# Design review: a nanobody against an Enterobacterales helix-turn-helix protein

The starting design is a 122-residue nanobody that meets its target, a helix-turn-helix domain-containing protein from Enterobacterales, with all three CDR loops and framework residues beside them.

Target sequence: MNNQLKAKISNHMTQVSIGEHLGISSQAVGKWLRKGVIPTKRIVPLCEILNWKVTPHEIDPSSYPNPTDGLPKQGA

Starting design: QVQLVETGGGLVQPGGSLRLSCTASGFTFSDSRMYWVRQAPGKGLEWLSGISDDGIITSYARSVKGRFTISRDNAKNTLYLQMNSLQPDDTAVYFCVKLEIYPEIRLAVLYWGQGTQVTVSS

Predicted complex (target, then binder):
Amino acid sequence: MNNQLKAKISNHMTQVSIGEHLGISSQAVGKWLRKGVIPTKRIVPLCEILNWKVTPHEIDPSSYPNPTDGLPKQGA
Amino acid sequence: QVQLVETGGGLVQPGGSLRLSCTASGFTFSDSRMYWVRQAPGKGLEWLSGISDDGIITSYARSVKGRFTISRDNAKNTLYLQMNSLQPDDTAVYFCVKLEIYPEIRLAVLYWGQGTQVTVSS
């Protein structure tokens, strides 16, 4: 995960707020951002609490190869 | 209403370059994720490249990475695709696509332009 994407996440929500919404410690969130690797099972929930300011495809294109992968129900 | 109009397609020789434009209206362009998608004759859709609302985050399919460059000019409501080193298998209709996410109703919607034909042939 590149630094521009990390900044976009951090500018939208604090690590503490992310941890509160996901039910995990802010230290665990901080490790994700320092390492640039978010556990695959956490990616969609993270995007949801970030109000889709970033998408699963933007975070991990290997696990979400299509731009619409992991997004909410798709309409017409 | 959302309108997306692609221009800049045409006939080009192998190894040539084209720049596609997509002019947007009927929505706040600077708030929208934009993508380029192509469909070759008799084939399915191929997602080529995407760009975030502010232009900071970009992505590319492996088939075009290093040859194609996505960009946007939010002051002109225009999305671009610079295509270099074109090959015959790049021949396709190229579509501009807007992805809108409505978090309150948990819905994602795609809006499509009409497409522009790109033909790479000697």

All structures and binding effects described here are computed, not measured. Numbering is sequential along each chain and follows no antibody scheme.

CDR1 lies against the target's W52 to E58 stretch and its P67, while CDR2 meets the target's helical residues Q4, L5, K8 and H57. CDR3 reaches target E48, N51 and W52 and runs along the C-terminal tail from T68 to G75. The binder's framework W47 rests on target P67 and T68.

## CDR1 and the target's W52 to E58 stretch

The first variant is D31->E, at a CDR1 position with no persistent target contact. Predicted binding is about level with the starting design, which stays as the template, the best design so far and the base for each edit. The longer glutamate also finds no partner, which probably explains the indifference.

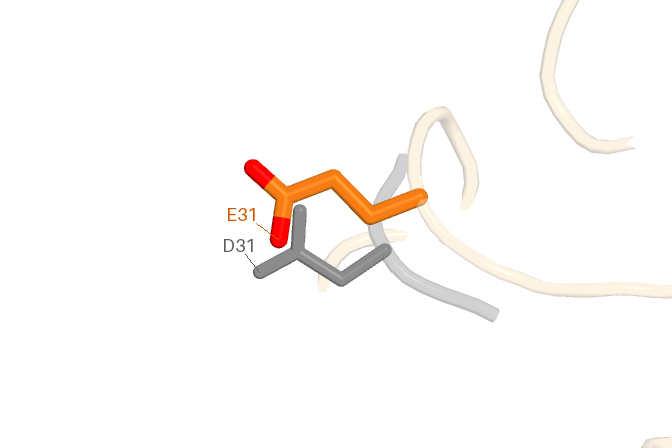
Close-up of D31->E, with the old side chain gray and the new one orange; target residues, blue in other close-ups, are too distant to appear. Each close-up shows one of several predicted models, with close polar atoms joined by dashes; some don't hold up in repeat predictions, and the text doesn't count them.

R33->Y replaces a CDR1 arginine that hydrogen-bonds to the backbone of target W52 and K53, lies against T55 and forms a salt bridge with E58. Relative to the template, the edit weakens the modelled association. The variant cannot be placed reliably, but a neutral ring would presumably give up the charge pairing with E58.

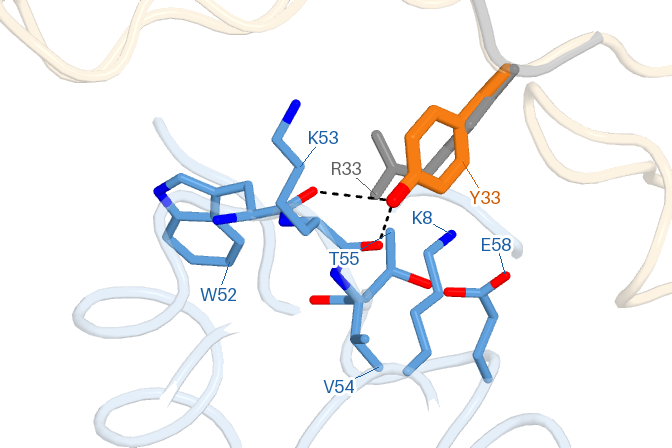
R33->Y beside target K8, W52, K53, T55 and E58.

R33->V puts a short, branched hydrophobe in place of the same arginine and its links to target W52, K53, T55 and E58. Following this edit, the complex is predicted to be less stable. Valine makes no lasting contact, probably for lack of reach. The binder's W47, P103 and A108 also lose their packing against target T68, N51 and L71, respectively.

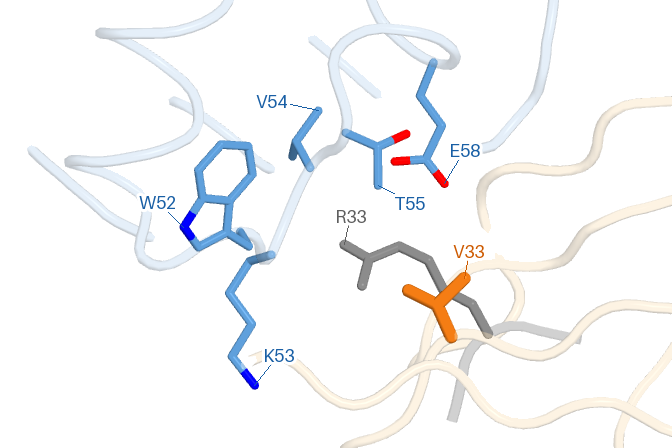
R33->V with target W52 through T55 and E58.

## CDR3 along the target's tail

L107->G removes a CDR3 side chain that rests against target Q74. In the computed evaluation, this hurts binding. Glycine only grazes target P72, K73 and Q74, and binder P103 loses contact with target N51. Lost surface and a floppier loop may both contribute.

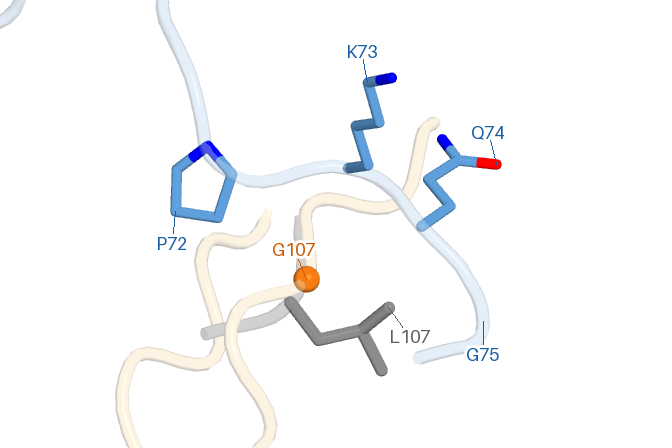
L107->G next to target P72 through G75.

A108->D alters a CDR3 alanine that touches target L71 and pairs its backbone with those of K73 and G75. The expectation is that this weakens binding. No trustworthy pose emerges, though a larger, charged side chain plausibly fits poorly where the two backbones run so close.

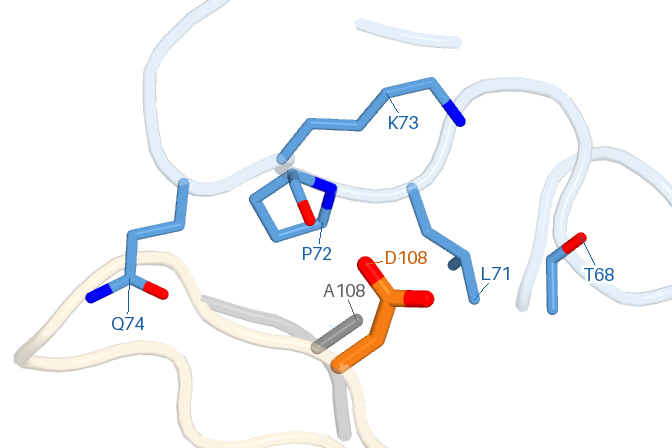
A108->D among target T68 and L71 through Q74.

## CDR1 opposite target E58

R33->Q offers a neutral, polar side chain in place of the arginine that bridges to target E58 and contacts W52, K53 and T55. Predicted binding is down against the template. Glutamine keeps only a hydrogen bond to the W52 backbone, and the binder's S59, P103 and L107 lose their respective contacts with target H57, N51 and Q74. Hydrogen bonding alone seems unable to replace arginine's charge and length.

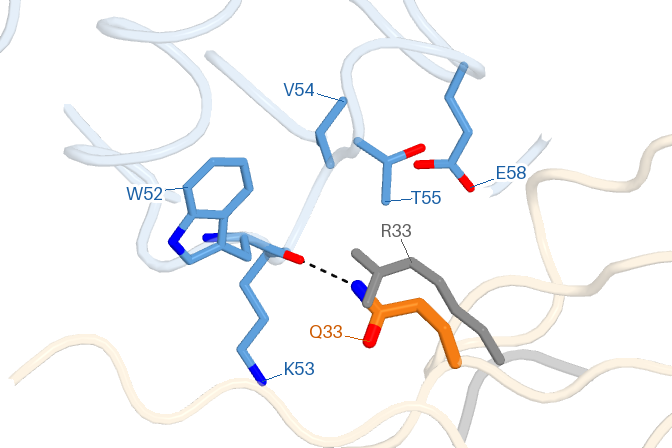
R33->Q facing target W52 through T55 and E58.

## CDR3 from base to tip

L99->Y changes a leucine at the base of CDR3 that sits against target L71. Relative to the template, it strengthens the predicted association, and this variant becomes the template. Tyrosine keeps L71, adds T68 and hydrogen-bonds to the backbone of target P72. A broad ring with a polar tip probably suits a tail that exposes both nonpolar surface and backbone.

The surroundings shift too. Binder Y35 gains target T68, D53 forms a salt bridge with target K53, and L110 meets target Q74. The binder gives up the hydrogen bonds from R33 to target W52 and from S59 to target H57, along with W47's contact with target P67.

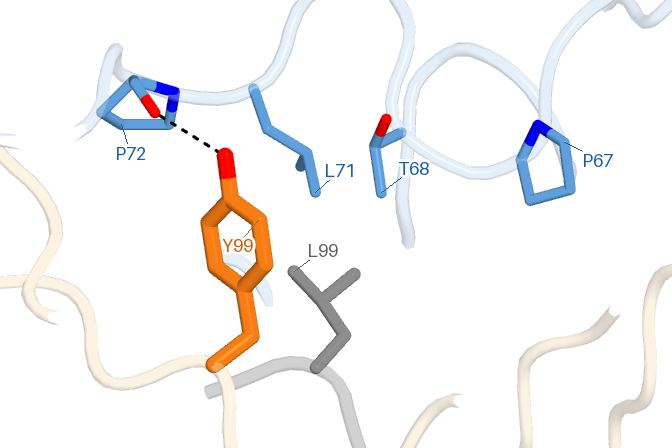
L99->Y with target P67, T68, L71 and P72.

A108->R introduces a long, positive side chain where alanine now makes only a backbone hydrogen bond with target K73. The resulting complex is predicted to be far less stable. Its geometry is too uncertain to read, but the aspartate and arginine results together suggest that size matters more here than the sign of the charge.

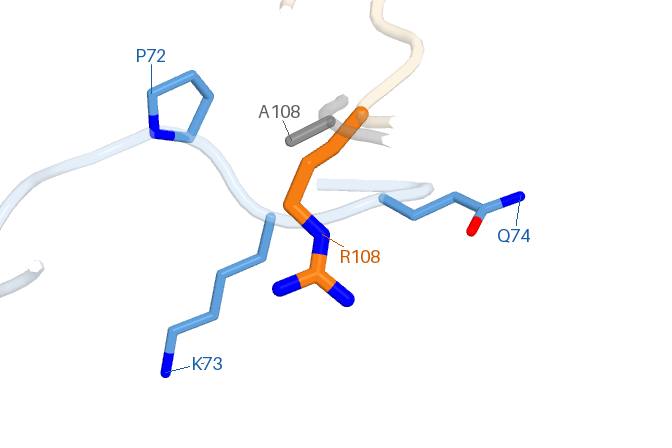
A108->R beside target P72, K73 and Q74.

R106->Y replaces the CDR3 arginine that forms a salt bridge with E48 on a target helix. When evaluated, the edit hurts computed binding badly. There is no dependable pose to inspect, so loss of the charge pair is a likely cause but remains an inference.

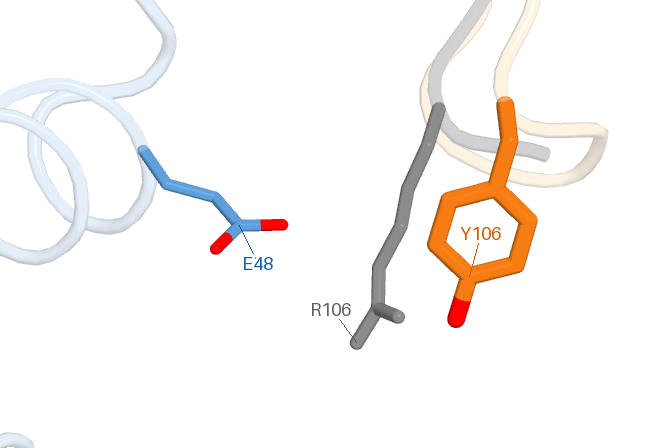
R106->Y and target E48.

L107->R exchanges a leucine that, in this template, lies against target G75. The edit is expected to strengthen binding, and it joins Y99 in the template. Arginine rests on the same G75, so the contacts do not explain the gain. A charged side chain may simply be more comfortable than leucine at the rim of the interface.

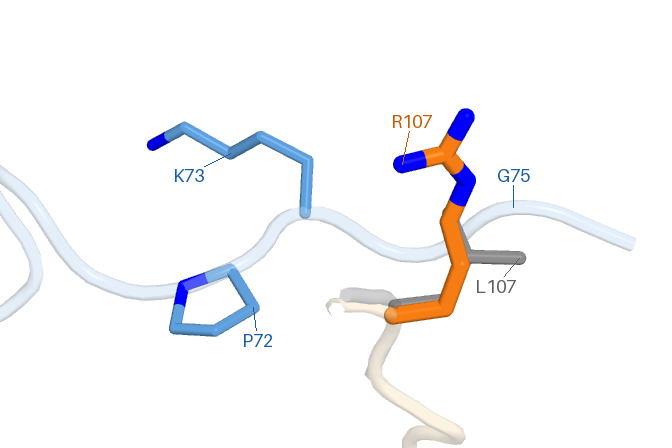
L107->R near target P72, K73 and G75.

## Contacts with the target's P67 to K73 loop

Y35->S shrinks a CDR1 tyrosine that covers target P67 and T68. Predicted binding falls far below the template's. The variant has no well-defined placement; presumably serine keeps a hydroxyl but cannot supply the flat aromatic face that packs well against proline.

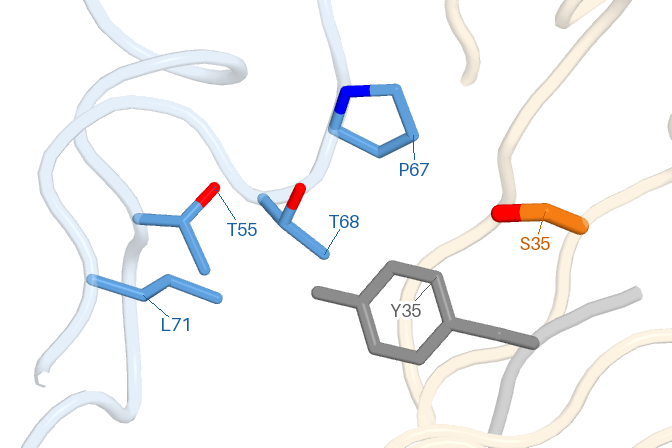
Y35->S with target T55, P67, T68 and L71.

A108->R is now made on the template carrying R107, where alanine still pairs with the backbone of target K73. Relative to that template, it greatly weakens the modelled association. The pose is again unresolved, and the changed neighbour apparently does nothing to accommodate a large residue at 108.

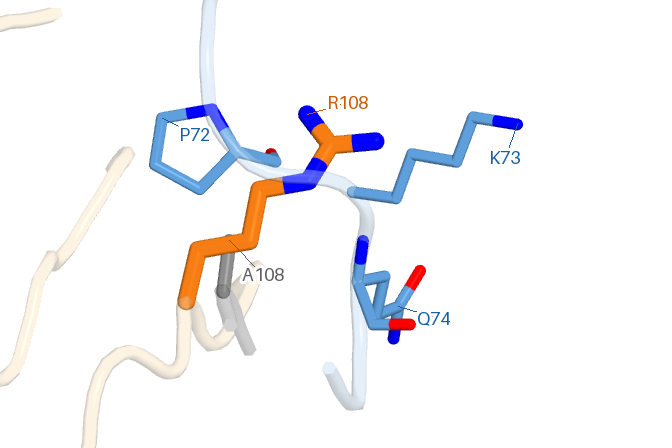
A108->R shown with target P72 through Q74.

## CDR2 and CDR1 around target H57 and E58

S59->G removes the side chain of a CDR2 serine that leans on target H57. Following the edit, the complex is predicted to be more stable, and G59 is carried forward with Y99 and R107. Glycine itself hardly meets H57, but the backbone of neighbouring Y60 now hydrogen-bonds to it. Binder P103 also gains packing with target W52, and the L110 backbone bonds to target Q74. Removing the side chain may let the binder settle closer.

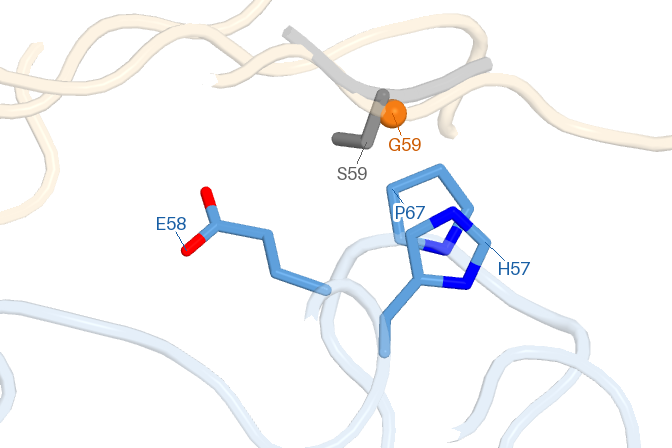
S59->G beside target H57, E58 and P67.

R33->H replaces the arginine that now bonds to the backbone of target K53, touches T55 and pairs with E58. In the computed evaluation, this hurts binding severely. Histidine only rests against K53. Binder A108 gains a backbone bond with target G75, but I57 loses target Q4 and L110 loses its bond to target Q74. Shorter and mostly uncharged, histidine probably lacks what tyrosine, valine and glutamine lack: a positive charge that reaches E58.

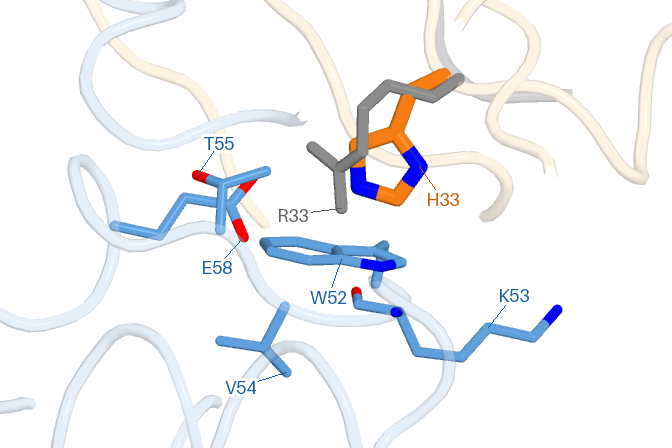
R33->H against target W52 through T55 and E58.

I57->H changes a CDR2 isoleucine nestled against target Q4, L5 and E58. The expectation is much weaker binding. Histidine touches the same residues, so the contacts at this position do not explain the drop, although a polar ring may suit L5 less well. Elsewhere, binder D54 loses its salt bridge with target K8, and R33 comes close to that lysine's like charge. Binder L110 also loses its bond to target Q74, while A108 gains contacts with target P72 and G75. The poorer electrostatics around K8 may contribute.

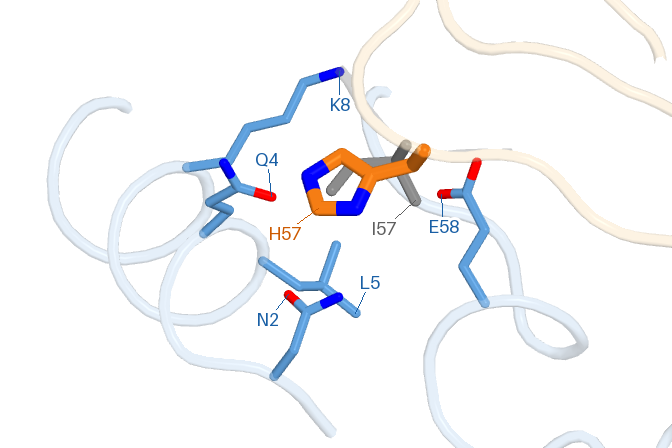
I57->H with target N2, Q4, L5, K8 and E58.

## CDR3 at the target's C-terminus

R107->L restores the starting leucine where arginine now only brushes target P72, K73 and G75. Predicted binding is down against the template, so R107 stays. Leucine lies against G75, but binder L110 loses its backbone hydrogen bond to target Q74. Arginine is thus preferred in two backgrounds, perhaps through solvation or loop shape, since it makes little direct contact.

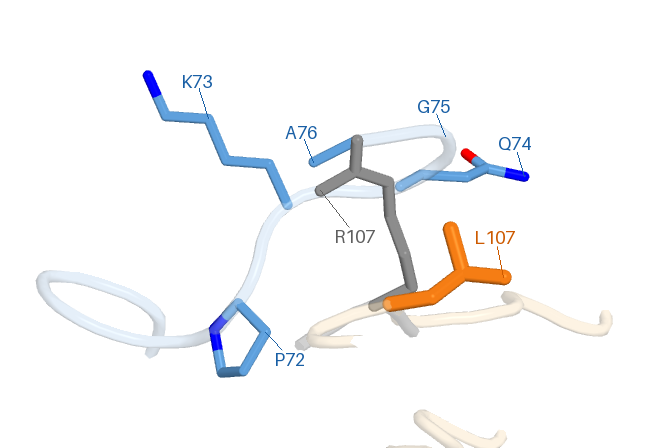
R107->L along target P72 through A76.

## The whole interface

The best design overall is L99->Y + L107->R + S59->G. It is predicted to bind far better than the starting design, and its interface is modelled with confidence.

Final design: QVQLVETGGGLVQPGGSLRLSCTASGFTFSDSRMYWVRQAPGKGLEWLSGISDDGIITGYARSVKGRFTISRDNAKNTLYLQMNSLQPDDTAVYFCVKYEIYPEIRRAVLYWGQGTQVTVSS

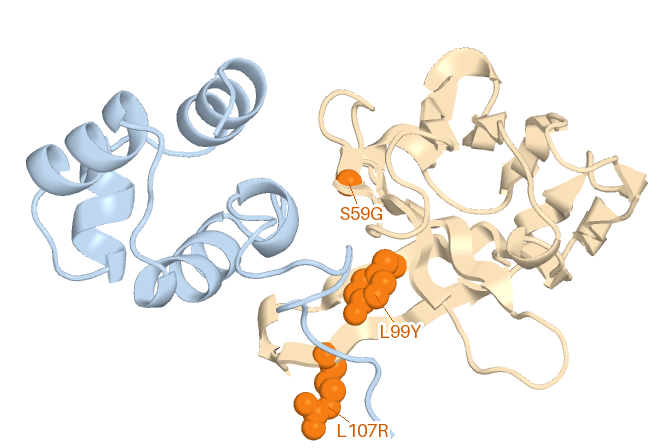
The final complex, with the target pale blue, the binder pale orange and the side chains that differ from the start as orange spheres.

The predictions favor a binder that matches the target's charges: arginine at 33 for target E58, arginine at 106 for target E48, and aspartates at 53 and 54 near target K8, though no variant tests those aspartates. They favor tyrosines at binder positions 35 and 99 to cover the target's P67, T68 and L71, with Y99 also bonding to the P72 backbone. At binder position 57, aliphatic isoleucine is preferred to histidine against target Q4 and L5.

Where the binder's backbone makes the hydrogen bonds, the predictions favor small residues: glycine at 59 beside target H57, and alanine at 108 along the tail. At 107, arginine does better than leucine, and leucine better than glycine, while position 31 appears indifferent between aspartate and glutamate. The edits to avoid, by these predictions, are those that replace the binder's R33 or R106, strip the ring from Y35, put a polar ring at 57, or add bulk and charge at 108.